Side-chain swaps in a nanobody against a Bacillus methyltransferase

A proline in a loop near the N-terminus of the target, methylated-DNA--protein-cysteine methyltransferase from Bacillus, sits at the center of the modelled site, flanked by helices. The binder is a 113-residue nanobody. All structures and binding changes described here are computed, and none is measured experimentally.

Target sequence: MGFYIEMTSPFGQAYIVEENNHITHLLFEKEELKQLQQDGLELRPAETELLKEAKRQLEEYFQGERKTFTLPLRQDGTPFQKKVWEALQSIPYGESRSYLDIACAVGNPKAVRAIGQANKRNALPILIPCHRVIGKNRSLTGYSGNETDKKAVLLDIENIAYKGK

Starting nanobody: QVQLQESGGGLVQPGGSLRLSCAASGTTISDNFLGWYRQAPGKERELVASITKRGITYYAESVEGRFTISRDNVKNTLYLQMNSLKPEDTAMYYCRDYNANSWGQGTQVTVSS

Co-folded model of the target and the binder:
Amino acid sequence: MGFYIEMTSPFGQAYIVEENNHITHLLFEKEELKQLQQDGLELRPAETELLKEAKRQLEEYFQGERKTFTLPLRQDGTPFQKKVWEALQSIPYGESRSYLDIACAVGNPKAVRAIGQANKRNALPILIPCHRVIGKNRSLTGYSGNETDKKAVLLDIENIAYKGK
Amino acid sequence: QVQLQESGGGLVQPGGSLRLSCAASGTTISDNFLGWYRQAPGKERELVASITKRGITYYAESVEGRFTISRDNVKNTLYLQMNSLKPEDTAMYYCRDYNANSWGQGTQVTVSS
């Protein structure tokens, strides 16, 4: 049994998902929420104390007033993916790292592609700051669609420099 | 004391254009993260477009290619240029200043034949 709350965001309607007193997903498409239900997760809309707090913290982040999150997070993955997500959480607000920096932090400097895959599997964007990892040339070019635009917005909120914009 | 006042709404035929304005006071919009939202009767308020202080824009899929968000820092005014309007664009349009945690009162846009 899981619960979710909706919030308006600068990327459209967002959905915050809780399971077993942990935040497990932050979604920006209703289709993603439906996919969780189709995959067998029983989800109900609810204003649990944890979901209200998560919404409040995310609203404060978009207002420019919050730089760190204090929420219980849970995300299933391989031991390597969890190491990557832990390393992402160590990147301070307003700073960036390269994929190589993260690969070194997790003890495998040759794992750059695997870092990228772990970032793509991150179900908790913003809360686990995959947007703070920027490519070798610090460029966002070569990607299209909403994900590049969202990353650029988040980088601007945090005053993080990147090439291209 | 932050005040956001929308204007420029009205009745327009499908395929037409409108430009919405949001005049700001009590805040300097050049420093702020801003957006336009809309709400149709019986529906939830939804994002239309946002613009960061450095000019990075984000658009809802339903309006991309038709609408343009911009601002004039001299006039302290946020704009939404709406082209190729459709009946689905009928809504009350609100301006949002995220940094000031403020909304405007809204301006009505009605697209009908």

Numbering is sequential along each chain and follows no antibody scheme. In the starting model, nanobody residues F33, L47 and Y98 gather around the target's proline, P10. CDR2 lies along the target helix bearing D149, V153 and D156, while CDR3 reaches the target's F62 and Q63. Each mutant is made from, and compared with, the baseline, meaning the best design so far.

The swap K53->D in CDR2 is predicted to be severely damaging. The lysine donates a hydrogen bond to the target's N159, whereas the aspartate loses that bond and brings a negative charge close to the target's D156. Repulsion is a likely cause, and CDR3 also loses contacts with the target's F62 and Q63.

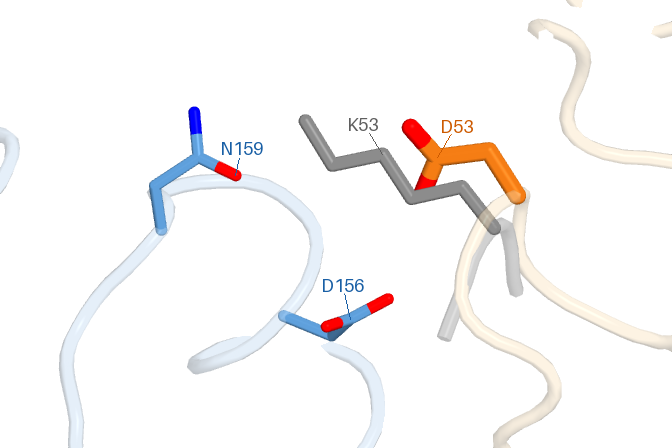
K53->D beside target residues D156 and N159, with the old side chain in gray, the new one in orange and the target's residues in blue. Dashes in these pictures mark polar contacts in a single prediction; the discussion ignores those that don't recur across predictions.

For S50->T, also in CDR2, the prediction is a clear advantage. The serine hydrogen-bonds to the backbone of the target's P10, while the threonine rests against that proline instead. Its extra methyl group may fill a small gap. Nanobody residues Y37 and I56 also gain contact with the target's T8 and V153, respectively. T50 enters the baseline.

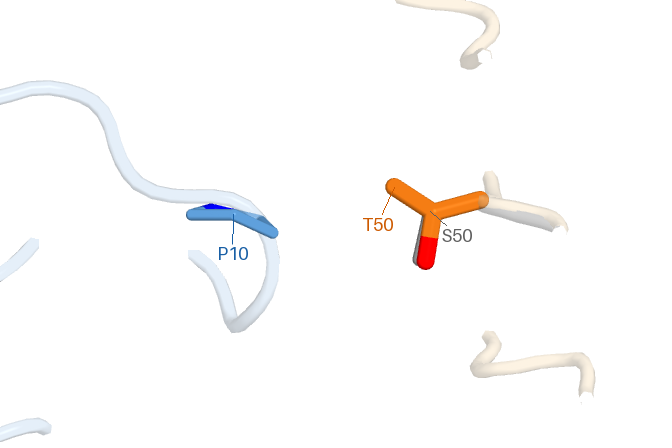
S50->T shown with the target's P10.

Reversing a CDR2 charge with R54->E is predicted to be highly damaging. The arginine lies against the target's D156 and forms a salt bridge with it. The glutamate finds no lasting partner, and the nanobody docks differently, as might be expected when an attraction becomes a repulsion.

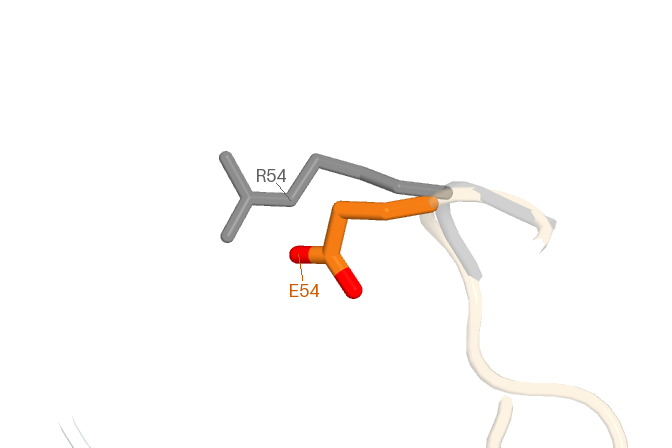
R54->E, with the old binder laid onto the new pose and no target residue near enough to draw.

In CDR3, Y98->K is predicted to do heavy damage. The tyrosine ring covers the target's P10 and F62, but with lysine the complex cannot be modelled with confidence, so no new contacts can be described. A flexible, charged side chain is probably a poor substitute for a flat ring on this nonpolar patch.

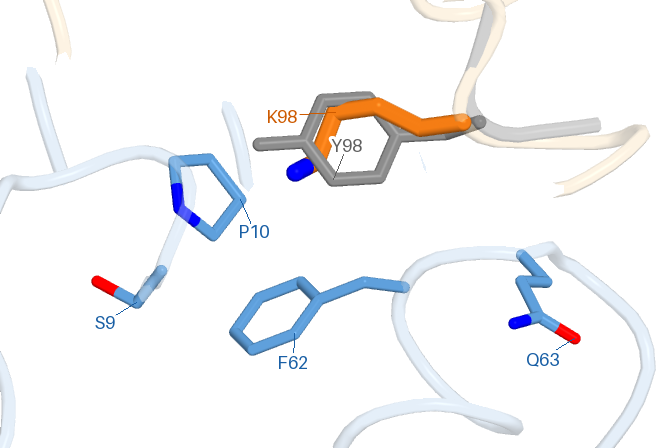
Y98->K, with the mutant laid onto the earlier design's pose, beside the target's S9, P10, F62 and Q63.

The T50->L mutant carries a strongly damaging change, according to the prediction. Leucine touches the target's P10 just as threonine does, but the nanobody's L47 parts from the target's G12, and its I56 from the target's V153. The longer side chain may prop the two surfaces apart.

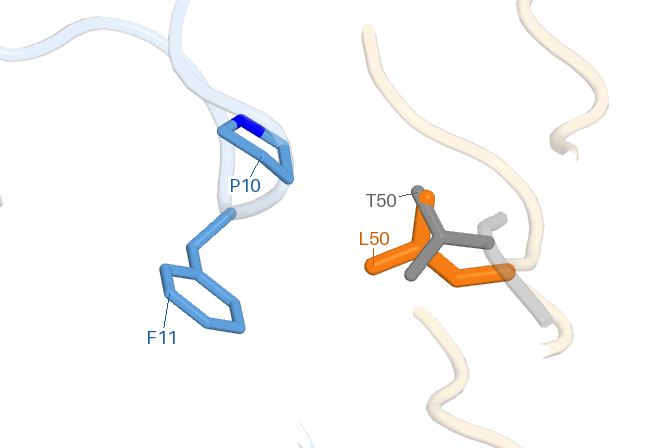
T50->L next to the target's P10 and F11.

Y58->W, in CDR2, is predicted to be very damaging. The tyrosine lies against the target's F11, N146, D149 and K150 and hydrogen-bonds to N146. In the mutant the nanobody adopts another orientation, which puts the tryptophan on the target's T8, S9, P10 and F62. The double ring may be too bulky for the space that tyrosine occupies.

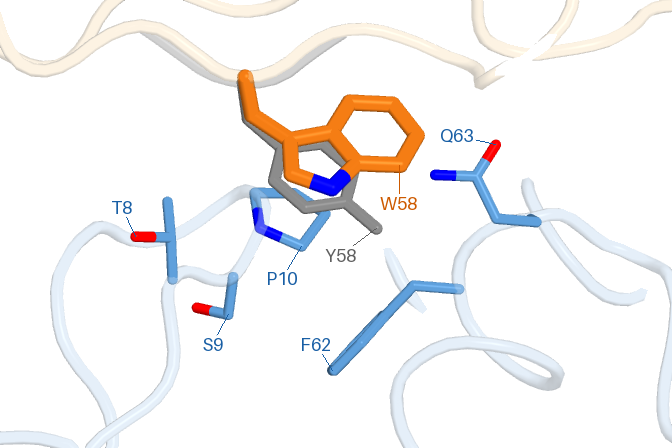
Y58->W, with the old binder laid onto the new pose, beside the target's T8, S9, P10, F62 and Q63.

The swap K53->R is expected to be plainly damaging. Arginine keeps both the positive charge and the hydrogen bond to the target's N159, so the local contacts do not explain the result. Elsewhere, the nanobody's I56 leaves the target's V153, and CDR3 loses its packing on F62 and a hydrogen bond to Q63, which suggests a small shift across the interface.

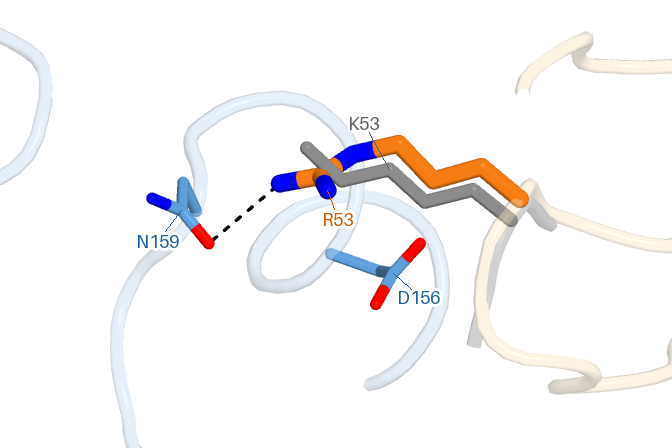
K53->R with target residues D156 and N159.

With Y98->W, the predicted effect is clearly advantageous. Tryptophan keeps the tyrosine's contacts with the target's P10 and F62 and extends over T8 and S9, so a broader ring appears to suit this patch. The nanobody's W103 also reaches the target's T8, and its T50 exchanges packing on P10 for a hydrogen bond to that residue's backbone, although I56 loses touch with the target's V153. The baseline now carries T50 and W98.

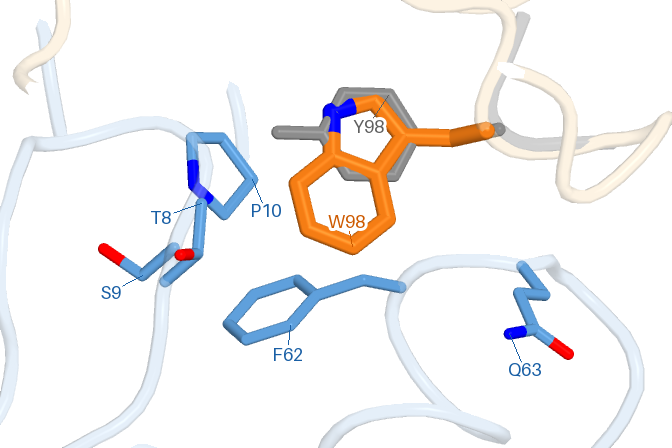
Y98->W among the target's T8, S9, P10, F62 and Q63.

Y58->H is predicted to be tolerated, with essentially no change. The smaller ring still meets the target's F11 and K150, but gives up the tyrosine's contacts with N146 and D149, including the hydrogen bond, which therefore seems dispensable. The nanobody's R54, which in the current baseline also hydrogen-bonds to the target's N159, switches to the backbone of I160. The baseline keeps Y58.

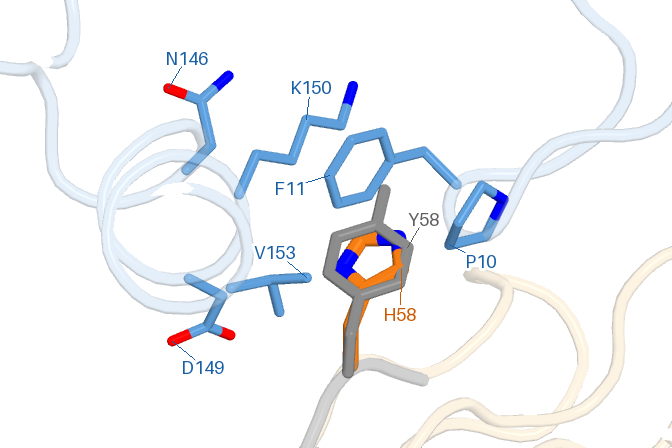
Y58->H with the target's P10, F11, N146, D149, K150 and V153.

For Y58->L, the prediction is likewise neutral: the swap is tolerated. Leucine loses the target's N146, retains F11, D149 and K150, and adds V153, while the nanobody's R54 makes the same switch of partner. An aromatic ring is evidently not required if a compact side chain can still rest on F11 and K150. This swap is not carried forward.

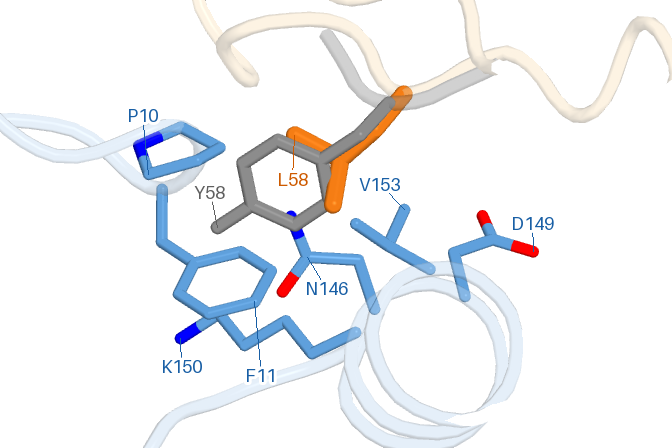
Y58->L shown against target residues P10, F11, N146, D149, K150 and V153.

The R54->L swap is predicted to be distinctly damaging. Leucine still leans on the target's D156, and its backbone hydrogen-bonds to D156 and K165, but the arginine's salt bridge and its bond to the target's N159 are gone. Together with the larger penalty for glutamate, this suggests that positive charge matters at this position.

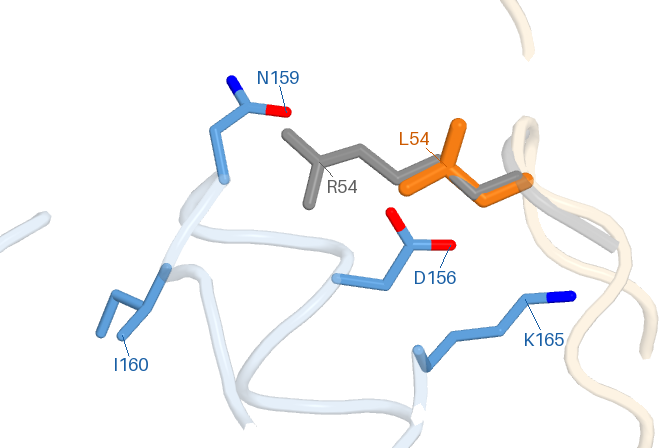
R54->L near the target's D156, N159, I160 and K165.

Severe damage is predicted for T50->F. The phenylalanine cannot make the threonine's hydrogen bond to the backbone of the target's P10, and presses on P10 and V153 instead. The nanobody's F33 loses exactly those partners and meets the target's D156, while R54 loses its bond to N159. The new ring appears to crowd out a well-placed neighbor, which agrees with the leucine result in pointing to limited room.

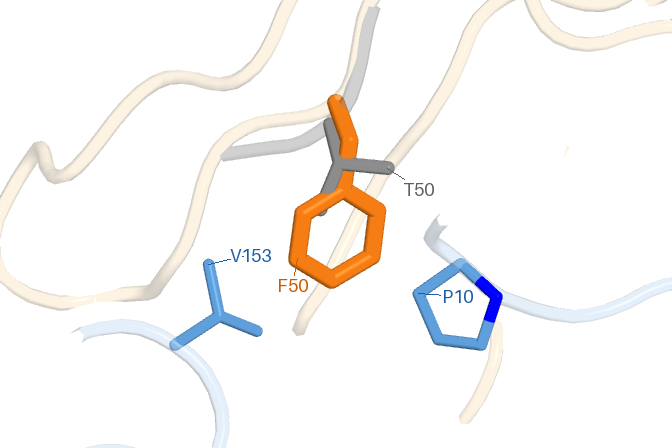
T50->F beside the target's P10 and V153.

Y58->R is predicted to be strongly damaging. Like tyrosine, arginine lies along the target's F11, D149 and K150, but it misses N146 and forms no salt bridge with D149. The hydrogen bonds from the nanobody's T50 to the target's P10, and from R54 to N159, also disappear. Since histidine and leucine manage without N146, a likelier cause is a long, positive side chain placed beside F11 and K150.

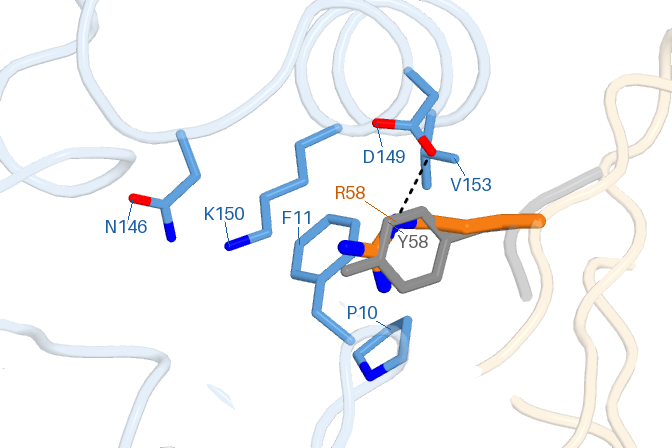
Y58->R with target residues P10, F11, N146, D149, K150 and V153.

The mutant with Y58->N is expected to suffer heavy damage. Of the tyrosine's partners, asparagine keeps only the target's D149. The framework shifts as well: L47 comes away from the target's P10 and G12, Y37 moves its hydrogen bond from the backbone of S9 to that of P10, and E44 meets the target's Q13 and Y15. A short polar side chain probably cannot supply the packing on F11 and K150 that both tolerated swaps preserve.

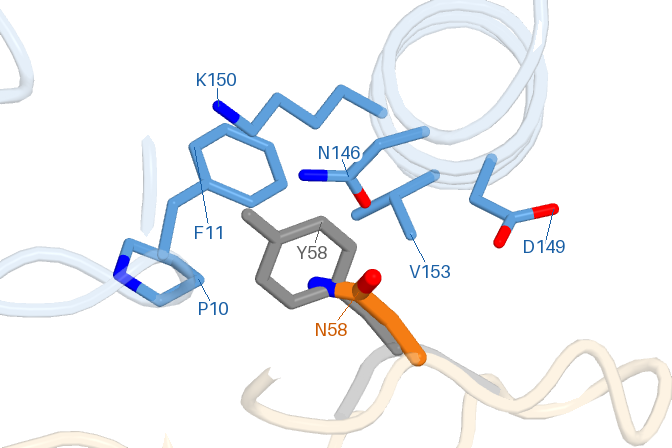
Y58->N drawn with the target's P10, F11, N146, D149, K150 and V153.

In CDR2, I56->T is predicted to be clearly advantageous. The isoleucine only rests on the target's A152. Threonine, similarly branched but bearing a hydroxyl, keeps that contact and adds hydrogen bonds to the target's D156 and Y162. The nearby nanobody residue R54 gains bonds to the backbone of the target's I160 and, through its own backbone, to K165, which it also lies against. A small polar group seems to suit this edge of the site, and T56 joins the baseline.

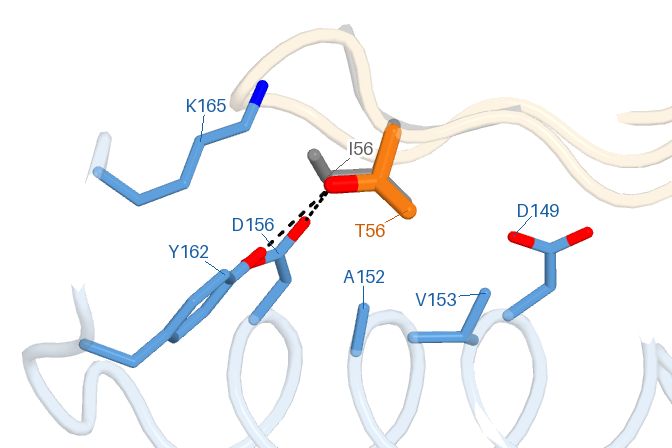
I56->T among the target's D149, A152, V153, D156, Y162 and K165.

The best design overall combines S50->T, Y98->W and I56->T. It is predicted to bind far better than the starting nanobody, and its interface is modelled with confidence.

Final nanobody: QVQLQESGGGLVQPGGSLRLSCAASGTTISDNFLGWYRQAPGKERELVATITKRGTTYYAESVEGRFTISRDNVKNTLYLQMNSLKPEDTAMYYCRDWNANSWGQGTQVTVSS

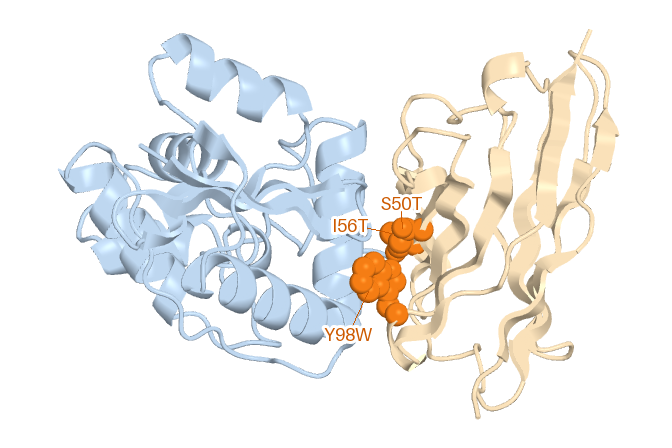
The whole final complex, with the target in pale blue, the nanobody in pale orange and the side chains that differ from the start as orange spheres.

The predictions favor a binder that closely surrounds the target's P10. Nanobody position 98 does best with a broad aromatic ring spanning the target's T8, S9, P10 and F62, and poorly with lysine. Position 50 calls for a small hydroxyl-bearing residue, preferably threonine, while leucine and phenylalanine appear too large. The nanobody's F33, Y37 and L47 also line this loop, though their importance is untested.

Around the target's D156 and N159, the predictions favor lysine at nanobody position 53, arginine at 54 and threonine at 56, combining positive charge with hydrogen bonding. Acidic residues at 53 or 54 are strongly disfavored, and arginine at 53 and leucine at 54 also fall short. Position 58 appears to need a medium-sized, largely uncharged side chain resting on the target's F11 and K150: tyrosine, histidine and leucine serve about equally, while tryptophan, arginine and asparagine are best avoided.